Student: The target is the self-protective colicin-like immunity protein from Rugamonas.

Target sequence: MIDAYAIFSKLLASYLNHELSLPDFQRIFIARFKAESLALDEPLFLLLDELFAVLDSYTDDMELLASDPSYYLDEPGVERKAAEIAARMGEWHARSQLASANFR

Starting binder: MSGEELRALYRRLLAKFERGELDAPEVRATAERLLEAFAGDGKPEAQRFLRDLRHVRRMAEAGDPEAARDLLVAMKRFQLERRQREEAEAQ

The predicted pose of the binder on its target:
């Protein structure tokens, strides 16, 4: 039985622990997100879609980074946003577990 | 197009997609219908949806096998973003 939260949480942890490079993280995330996106719970979909946009904003081109700093991200920027999204995923997941336990 | 009509359309297309029955002509026709329905909507989530739909239409015209899934993802995203904006405005 595959749990989408567990899959993406583990993938994010691997990247944030420096066990995956950014290019490998991008490749694996995009493939998995496309495969799971239609089945995802709506709050998780929105968080992961936000991460998709973060990865799409990444560039190592210094001229692009300078041209629109509010849009383009360097690798430290991607890492920071990924950590923020991972934290928000964990908070959502904890609330979901608590709400389920209280509703029985 | 109302939120209820869009959700109903999404559900029908998703069912077809899961059965392997959502083909490129239907994807293209749906994208064209939705482009027309939301053409005058200036809200940011609608503008993103229109951009996504134009891309999906090009994919379907090119026979790209990913067009159907990208249509459904675009529709799901738009519905969720619109609901999120409406909830924020109600507070």
């Amino acid at each position: 039985m595959i749990d989408a939260y567990a899959i993406f949480s583990k993938l994010l942890a691997s990247y944030l622990n420096h066990e995956l490079s950014l290019p490998d993280f991008q490749r694996i995330f995009i493939a998995r997100f496309k495969a799971e996106s239609l089945a995802l719970d709506e709050p998780l979909f929105l968080l992961l879609d936000e991460l998709f946009a973060v990865l799409d904003s990444y560039t190592d081109d210094m001229e692009l980074l300078a041209s629109d700093p509010s849009y383009y991200l360097d690798e430290p920027g991607v890492e920071r946003k990924a950590a923020e999204i991972a934290a928000r995923m964990g908070e959502w997941h904890a609330r979901s577990q608590l709400a389920s336990a209280n509703f029985r | 197009m109302s939120g209820e009509e869009l959700r109903a359309l999404y559900r029908r297309l998703l069912a077809k997609f899961e059965r392997g029955e959502l083909d490129a002509p239907e994807v293209r026709a749906t994208a064209e219908r939705l482009l027309e329905a939301f053409a005058g909507d200036g809200k940011p989530e609608a503008q993103r949806f229109l951009r996504d739909l134009r891309h999906v239409r090009r994919m379907a015209e090119a026979g790209d096998p990913e067009a159907a899934r990208d249509l459904l993802v675009a529709m799901k995203r738009f519905q969720l973003e619109r609901r999120q904006r409406e909830e924020a405005e109600a507070q």

Tutor: Every structure and effect here is a prediction, and none rests on a binding measurement.

Student: The first step is E81K. The binder's E81, on helix 4, sits near the like-charged D49 of the target. In what direction, if any, would this mutation move predicted binding?

Tutor: Upward. K81 only grazes the target's L46 and D49, so the gain probably comes from replacing repulsion with a favorable charge. This design becomes the reference, the best so far, which each step builds on and is compared with.

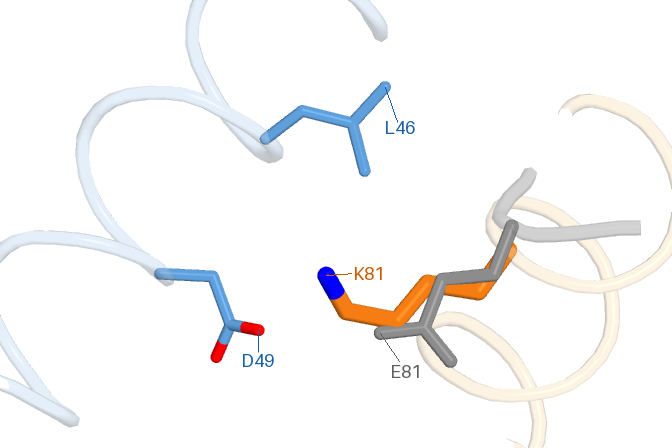
E81K near the target's L46 and D49, with the old side chain gray, the new one orange and target residues blue. In every panel, a dashed line is a polar contact in that particular model; a bond that most other predictions lack is treated as absent in the text.

Student: Further along helix 4, Q84 brushes the target's L46. Is the predicted effect of Q84Y on affinity positive, negative, or null?

Tutor: Negative. The tyrosine finds no lasting contact with the target, and losing so faint a touch hardly explains the decline. Q84 stays.

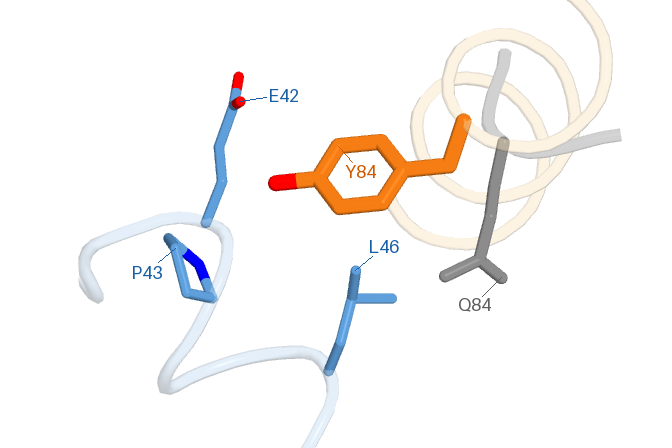
Q84Y with the target's E42, P43 and L46.

Student: V73, also on helix 4, rests against the target's L38 and F45. Describe the change in predicted affinity resulting from V73F.

Tutor: Predicted affinity falls. The ring reaches the target's F33, K34, S37, F45 and F52, and the binder's K81 gains a salt bridge to D49, but position 73 lets go of L38. The ring may be too bulky to sit comfortably, however much it touches.

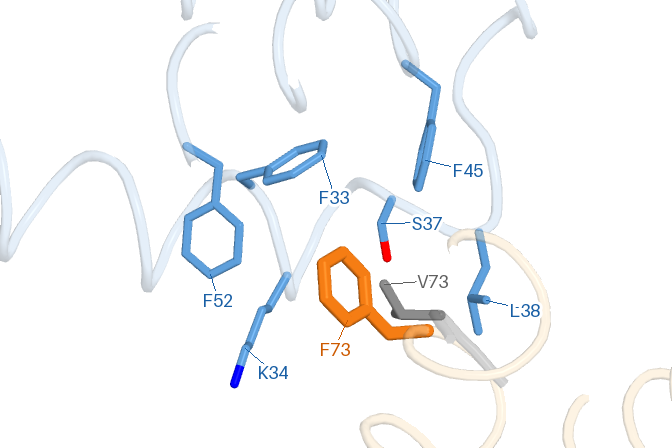
V73F among the target's F33, K34, S37, L38, F45 and F52.

Student: One turn on, R77 lies against the target's F45 and D49 and forms a salt bridge with D49. Compared with the reference, does R77N improve predicted binding?

Tutor: No, it declines sharply. N77 keeps only the F45 contact. The binder's K81 now meets L46 and pairs with D49, without making up the loss. Asparagine likely lacks both the reach and the charge this spot needs.

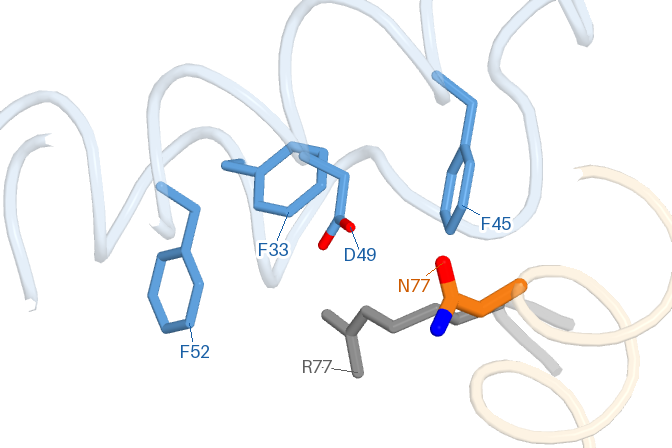
R77N with the target's F33, F45, D49 and F52.

Student: L80, on the same face of helix 4, nestles against the target's E42, F45 and L46. Is predicted binding lost with L80I?

Tutor: Yes, it declines. Isoleucine touches the same three residues, so the contacts alone don't explain it. Its branch close to the backbone may fit less snugly and suit the helix less well.

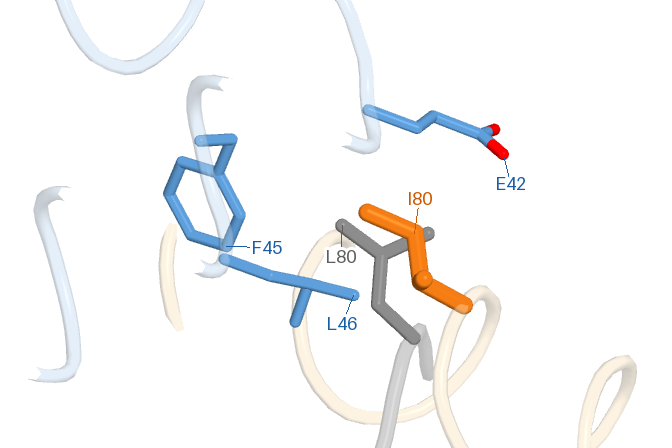
L80I against the target's E42, F45 and L46.

Student: Does L80V, at that same leucine, reduce predicted binding?

Tutor: Yes, it reduces it. Valine keeps the target's E42 and L46 but no longer reaches F45. It branches early, as isoleucine does, so both results suggest that leucine's shape matters. L80 stays.

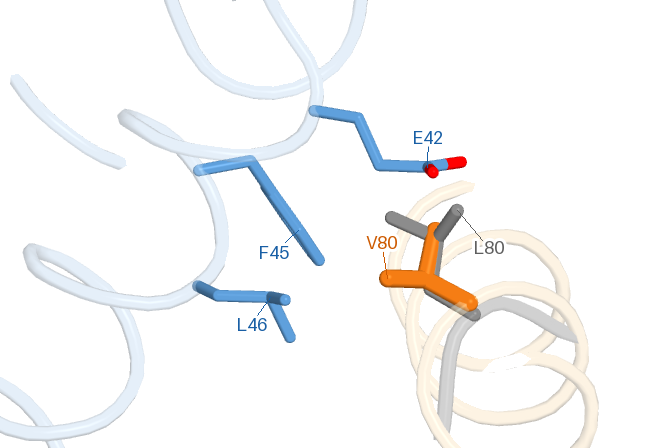
L80V with the target's E42, F45 and L46.

Student: Back to R77, with its contacts to the target's F45 and D49. Which way, if any, would R77D move predicted binding?

Tutor: Steeply downward. No reliable bound arrangement emerges, so there are no new contacts to describe. Aspartate would put a negative charge by D49, and both replacements point to a need for a long, positive side chain.

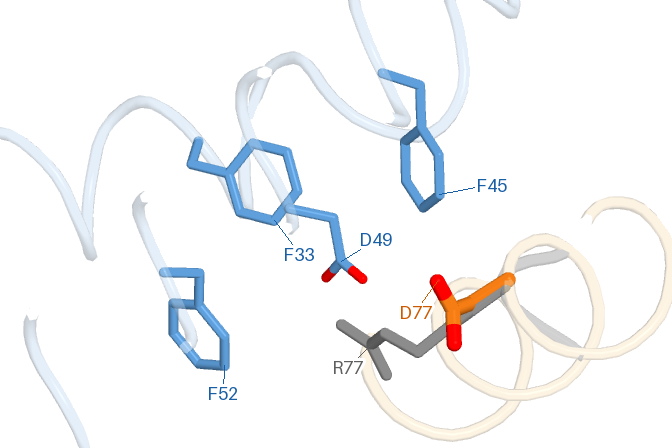
R77D laid onto the earlier design's pose, with the target's F33, F45, D49 and F52.

Student: The reference still has V73 against the target's L38 and F45. Is the predicted effect of V73I positive, negative, or null?

Tutor: Positive. I73 keeps L38 and trades F45 for K34 and S37, while the binder's K81 settles against L46. One extra carbon seems to fill the space without the bulk of a ring. The reference now carries E81K and V73I.

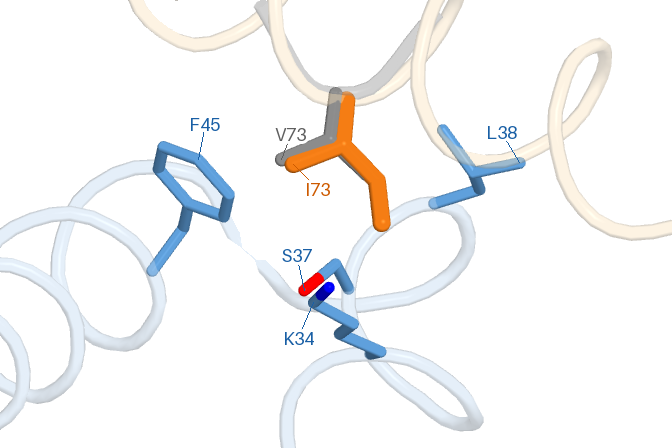
V73I with the target's K34, S37, L38 and F45.

Student: K76, on helix 4, hydrogen-bonds to the backbone of the target's S37, L38 and L40 and leans on F45. How does predicted affinity change with K76M?

Tutor: It falls a long way, and the binder has no dependable placement on the target. Methionine is similarly long but lacks the charged amino group, which probably anchors lysine to backbone carbonyls where the target's helix gives way to a loop.

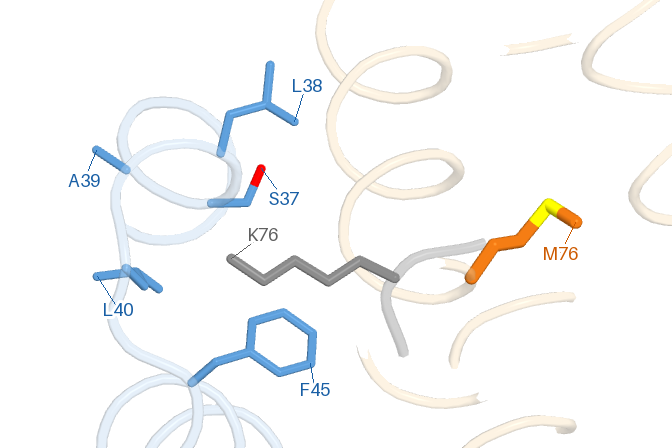
K76M with the target's S37, L38, A39, L40 and F45.

Student: L72, on helix 4, touches the target's L38. Compared with the reference, does L72F improve predicted binding?

Tutor: No, it declines. F72 still touches L38, but the binder's F17, on helix 1, and I73 both lose hold of it. The rigid ring may crowd out its neighbors.

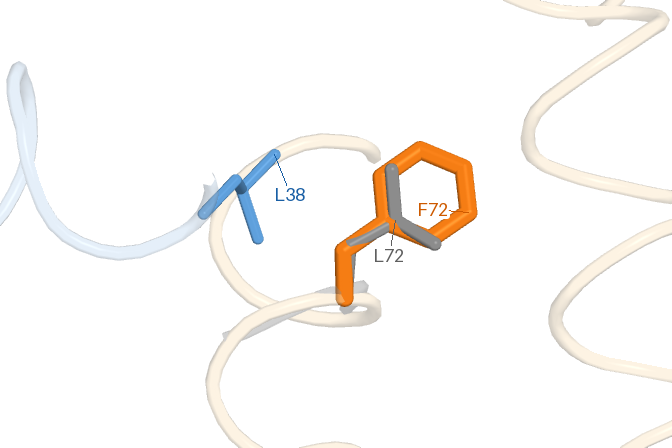
L72F beside the target's L38.

Student: Returning to K76 and its bonds to the target's backbone, is predicted binding lost with K76E?

Tutor: Yes, it declines heavily, and the complex cannot be modelled with confidence. Glutamate cannot donate those hydrogen bonds, and its negative charge would likely repel the carbonyl oxygens.

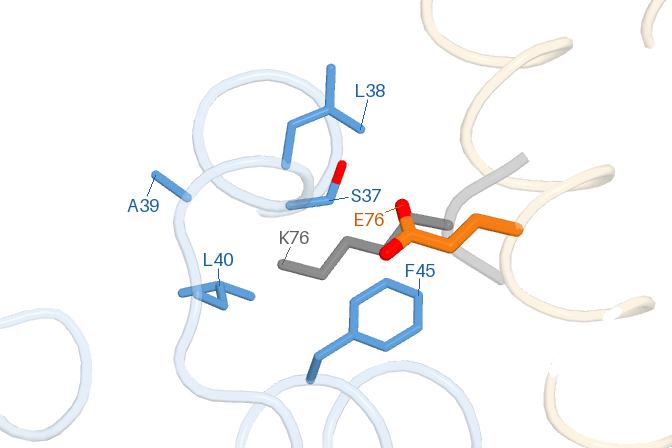
K76E with the target's S37, L38, A39, L40 and F45.

Student: R83, late in helix 4, forms a salt bridge with the target's E42. Does R83I reduce predicted binding?

Tutor: No, it holds about level, although I83 makes no stable contact with the target. The bridge may be exposed to water, where such pairs often add little. With no clear gain, the reference keeps R83.

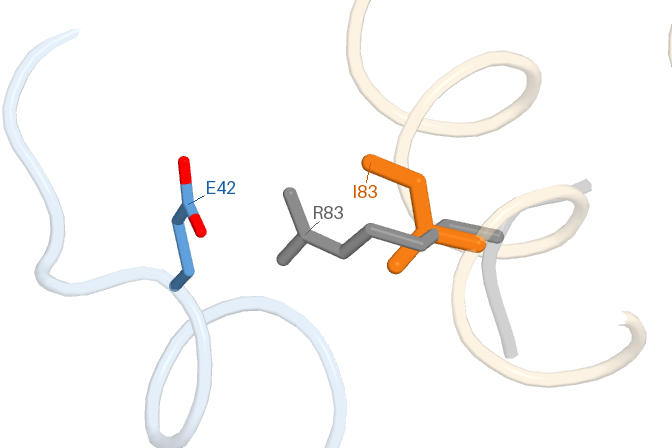
R83I near the target's E42.

Student: In what direction, if any, would K76I move predicted binding, given lysine's contacts with the target's backbone and F45?

Tutor: Far downward. The binder takes a different pose, in which I76 has no persistent partner. All three replacements lack the amino group, which suggests that its hydrogen bonds help hold the whole binder in position.

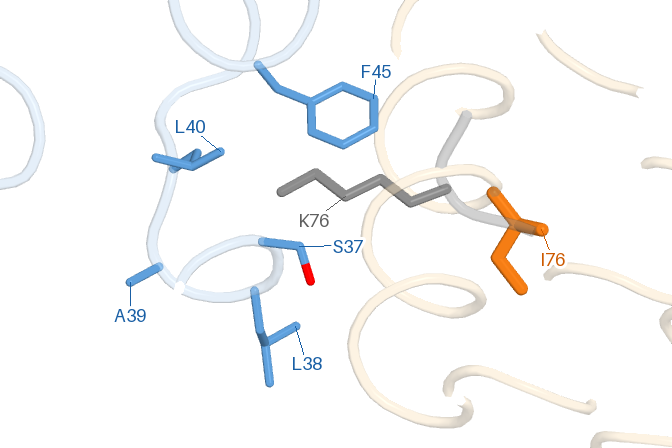
K76I with the target's S37, L38, A39, L40 and F45.

Student: I73 sits against the target's K34, S37 and L38. Is the predicted effect of I73S positive, negative, or null?

Tutor: Negative. Serine hydrogen-bonds to S37, and the binder's R69 to the backbone of K34. But the isoleucine's packing goes, as does a salt bridge between the binder's D70 and K34. New polar bonds apparently cannot replace a well-fitted hydrophobic side chain, so I73 stays.

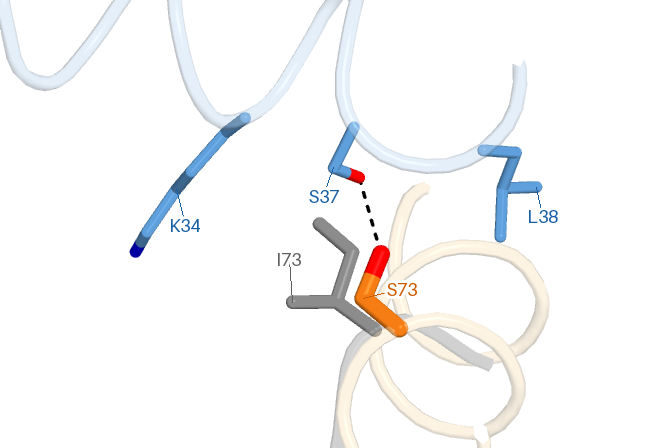
I73S with the target's K34, S37 and L38.

Student: L72 still rests on the target's L38. Describe the change in predicted affinity resulting from L72M.

Tutor: It holds roughly steady. M72 keeps that contact, the binder's K76 also packs against L38, and R69 bonds to the backbone of the target's K34. Flexible methionine probably adapts where phenylalanine cannot, but the reference keeps L72.

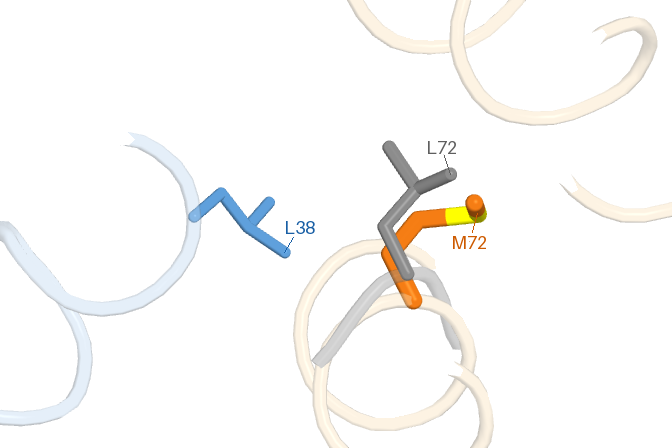
L72M beside the target's L38.

Student: R83 still pairs with the target's E42. Compared with the reference, does R83K improve predicted binding?

Tutor: No, it is on a par, so R83 remains. Lysine preserves the salt bridge, but since isoleucine does about as well without it, this position seems to contribute little.

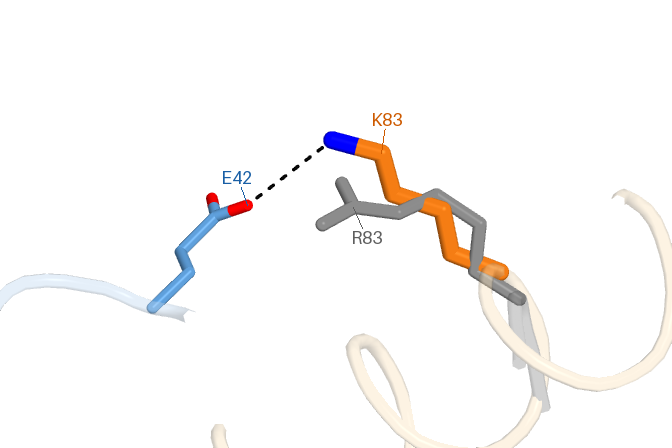
R83K with the target's E42.

Student: Which design is best overall?

Tutor: The one carrying E81K and V73I. It is predicted to bind far better than the start, with a confidently modelled interface in which K81 packs against the target's L46 and forms a salt bridge with D49.

Final binder: MSGEELRALYRRLLAKFERGELDAPEVRATAERLLEAFAGDGKPEAQRFLRDLRHVRRMAEAGDPEAARDLLIAMKRFQLKRRQREEAEAQ

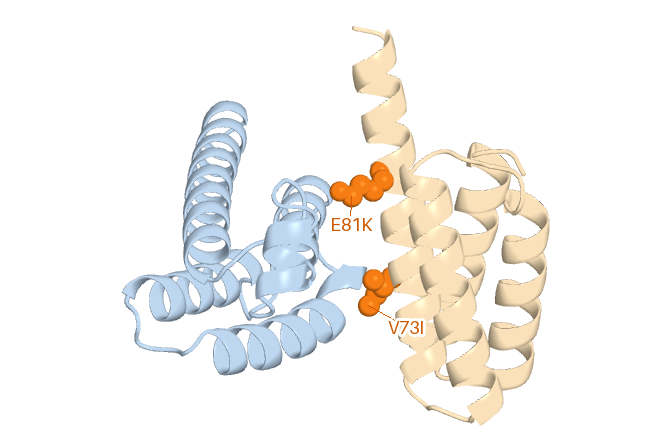
The final complex, with the target pale blue, the binder pale orange and the side chains that differ from the start as orange spheres.

Student: What does this target want from a binder?

Tutor: The predictions favor an interface carried mainly by helix 4. Lysine at 76, bonded to the backbone of the target's S37, L38 and L40, and arginine at 77, across F45 and D49, are the costliest to replace among those tried. The target's D49 favors positive neighbors, and pairs with the binder's R48, R77 and K81.

The hydrophobic positions favor a close fit: isoleucine at 73 and leucine or methionine at 72, around the target's L38, and leucine at 80, against F45 and L46. Position 83 is tolerant. The predictions argue against uncharged or acidic replacements at 76 and 77, glutamate at 81, aromatic rings at 72, 73 and 84, serine at 73, and early-branching side chains at 80.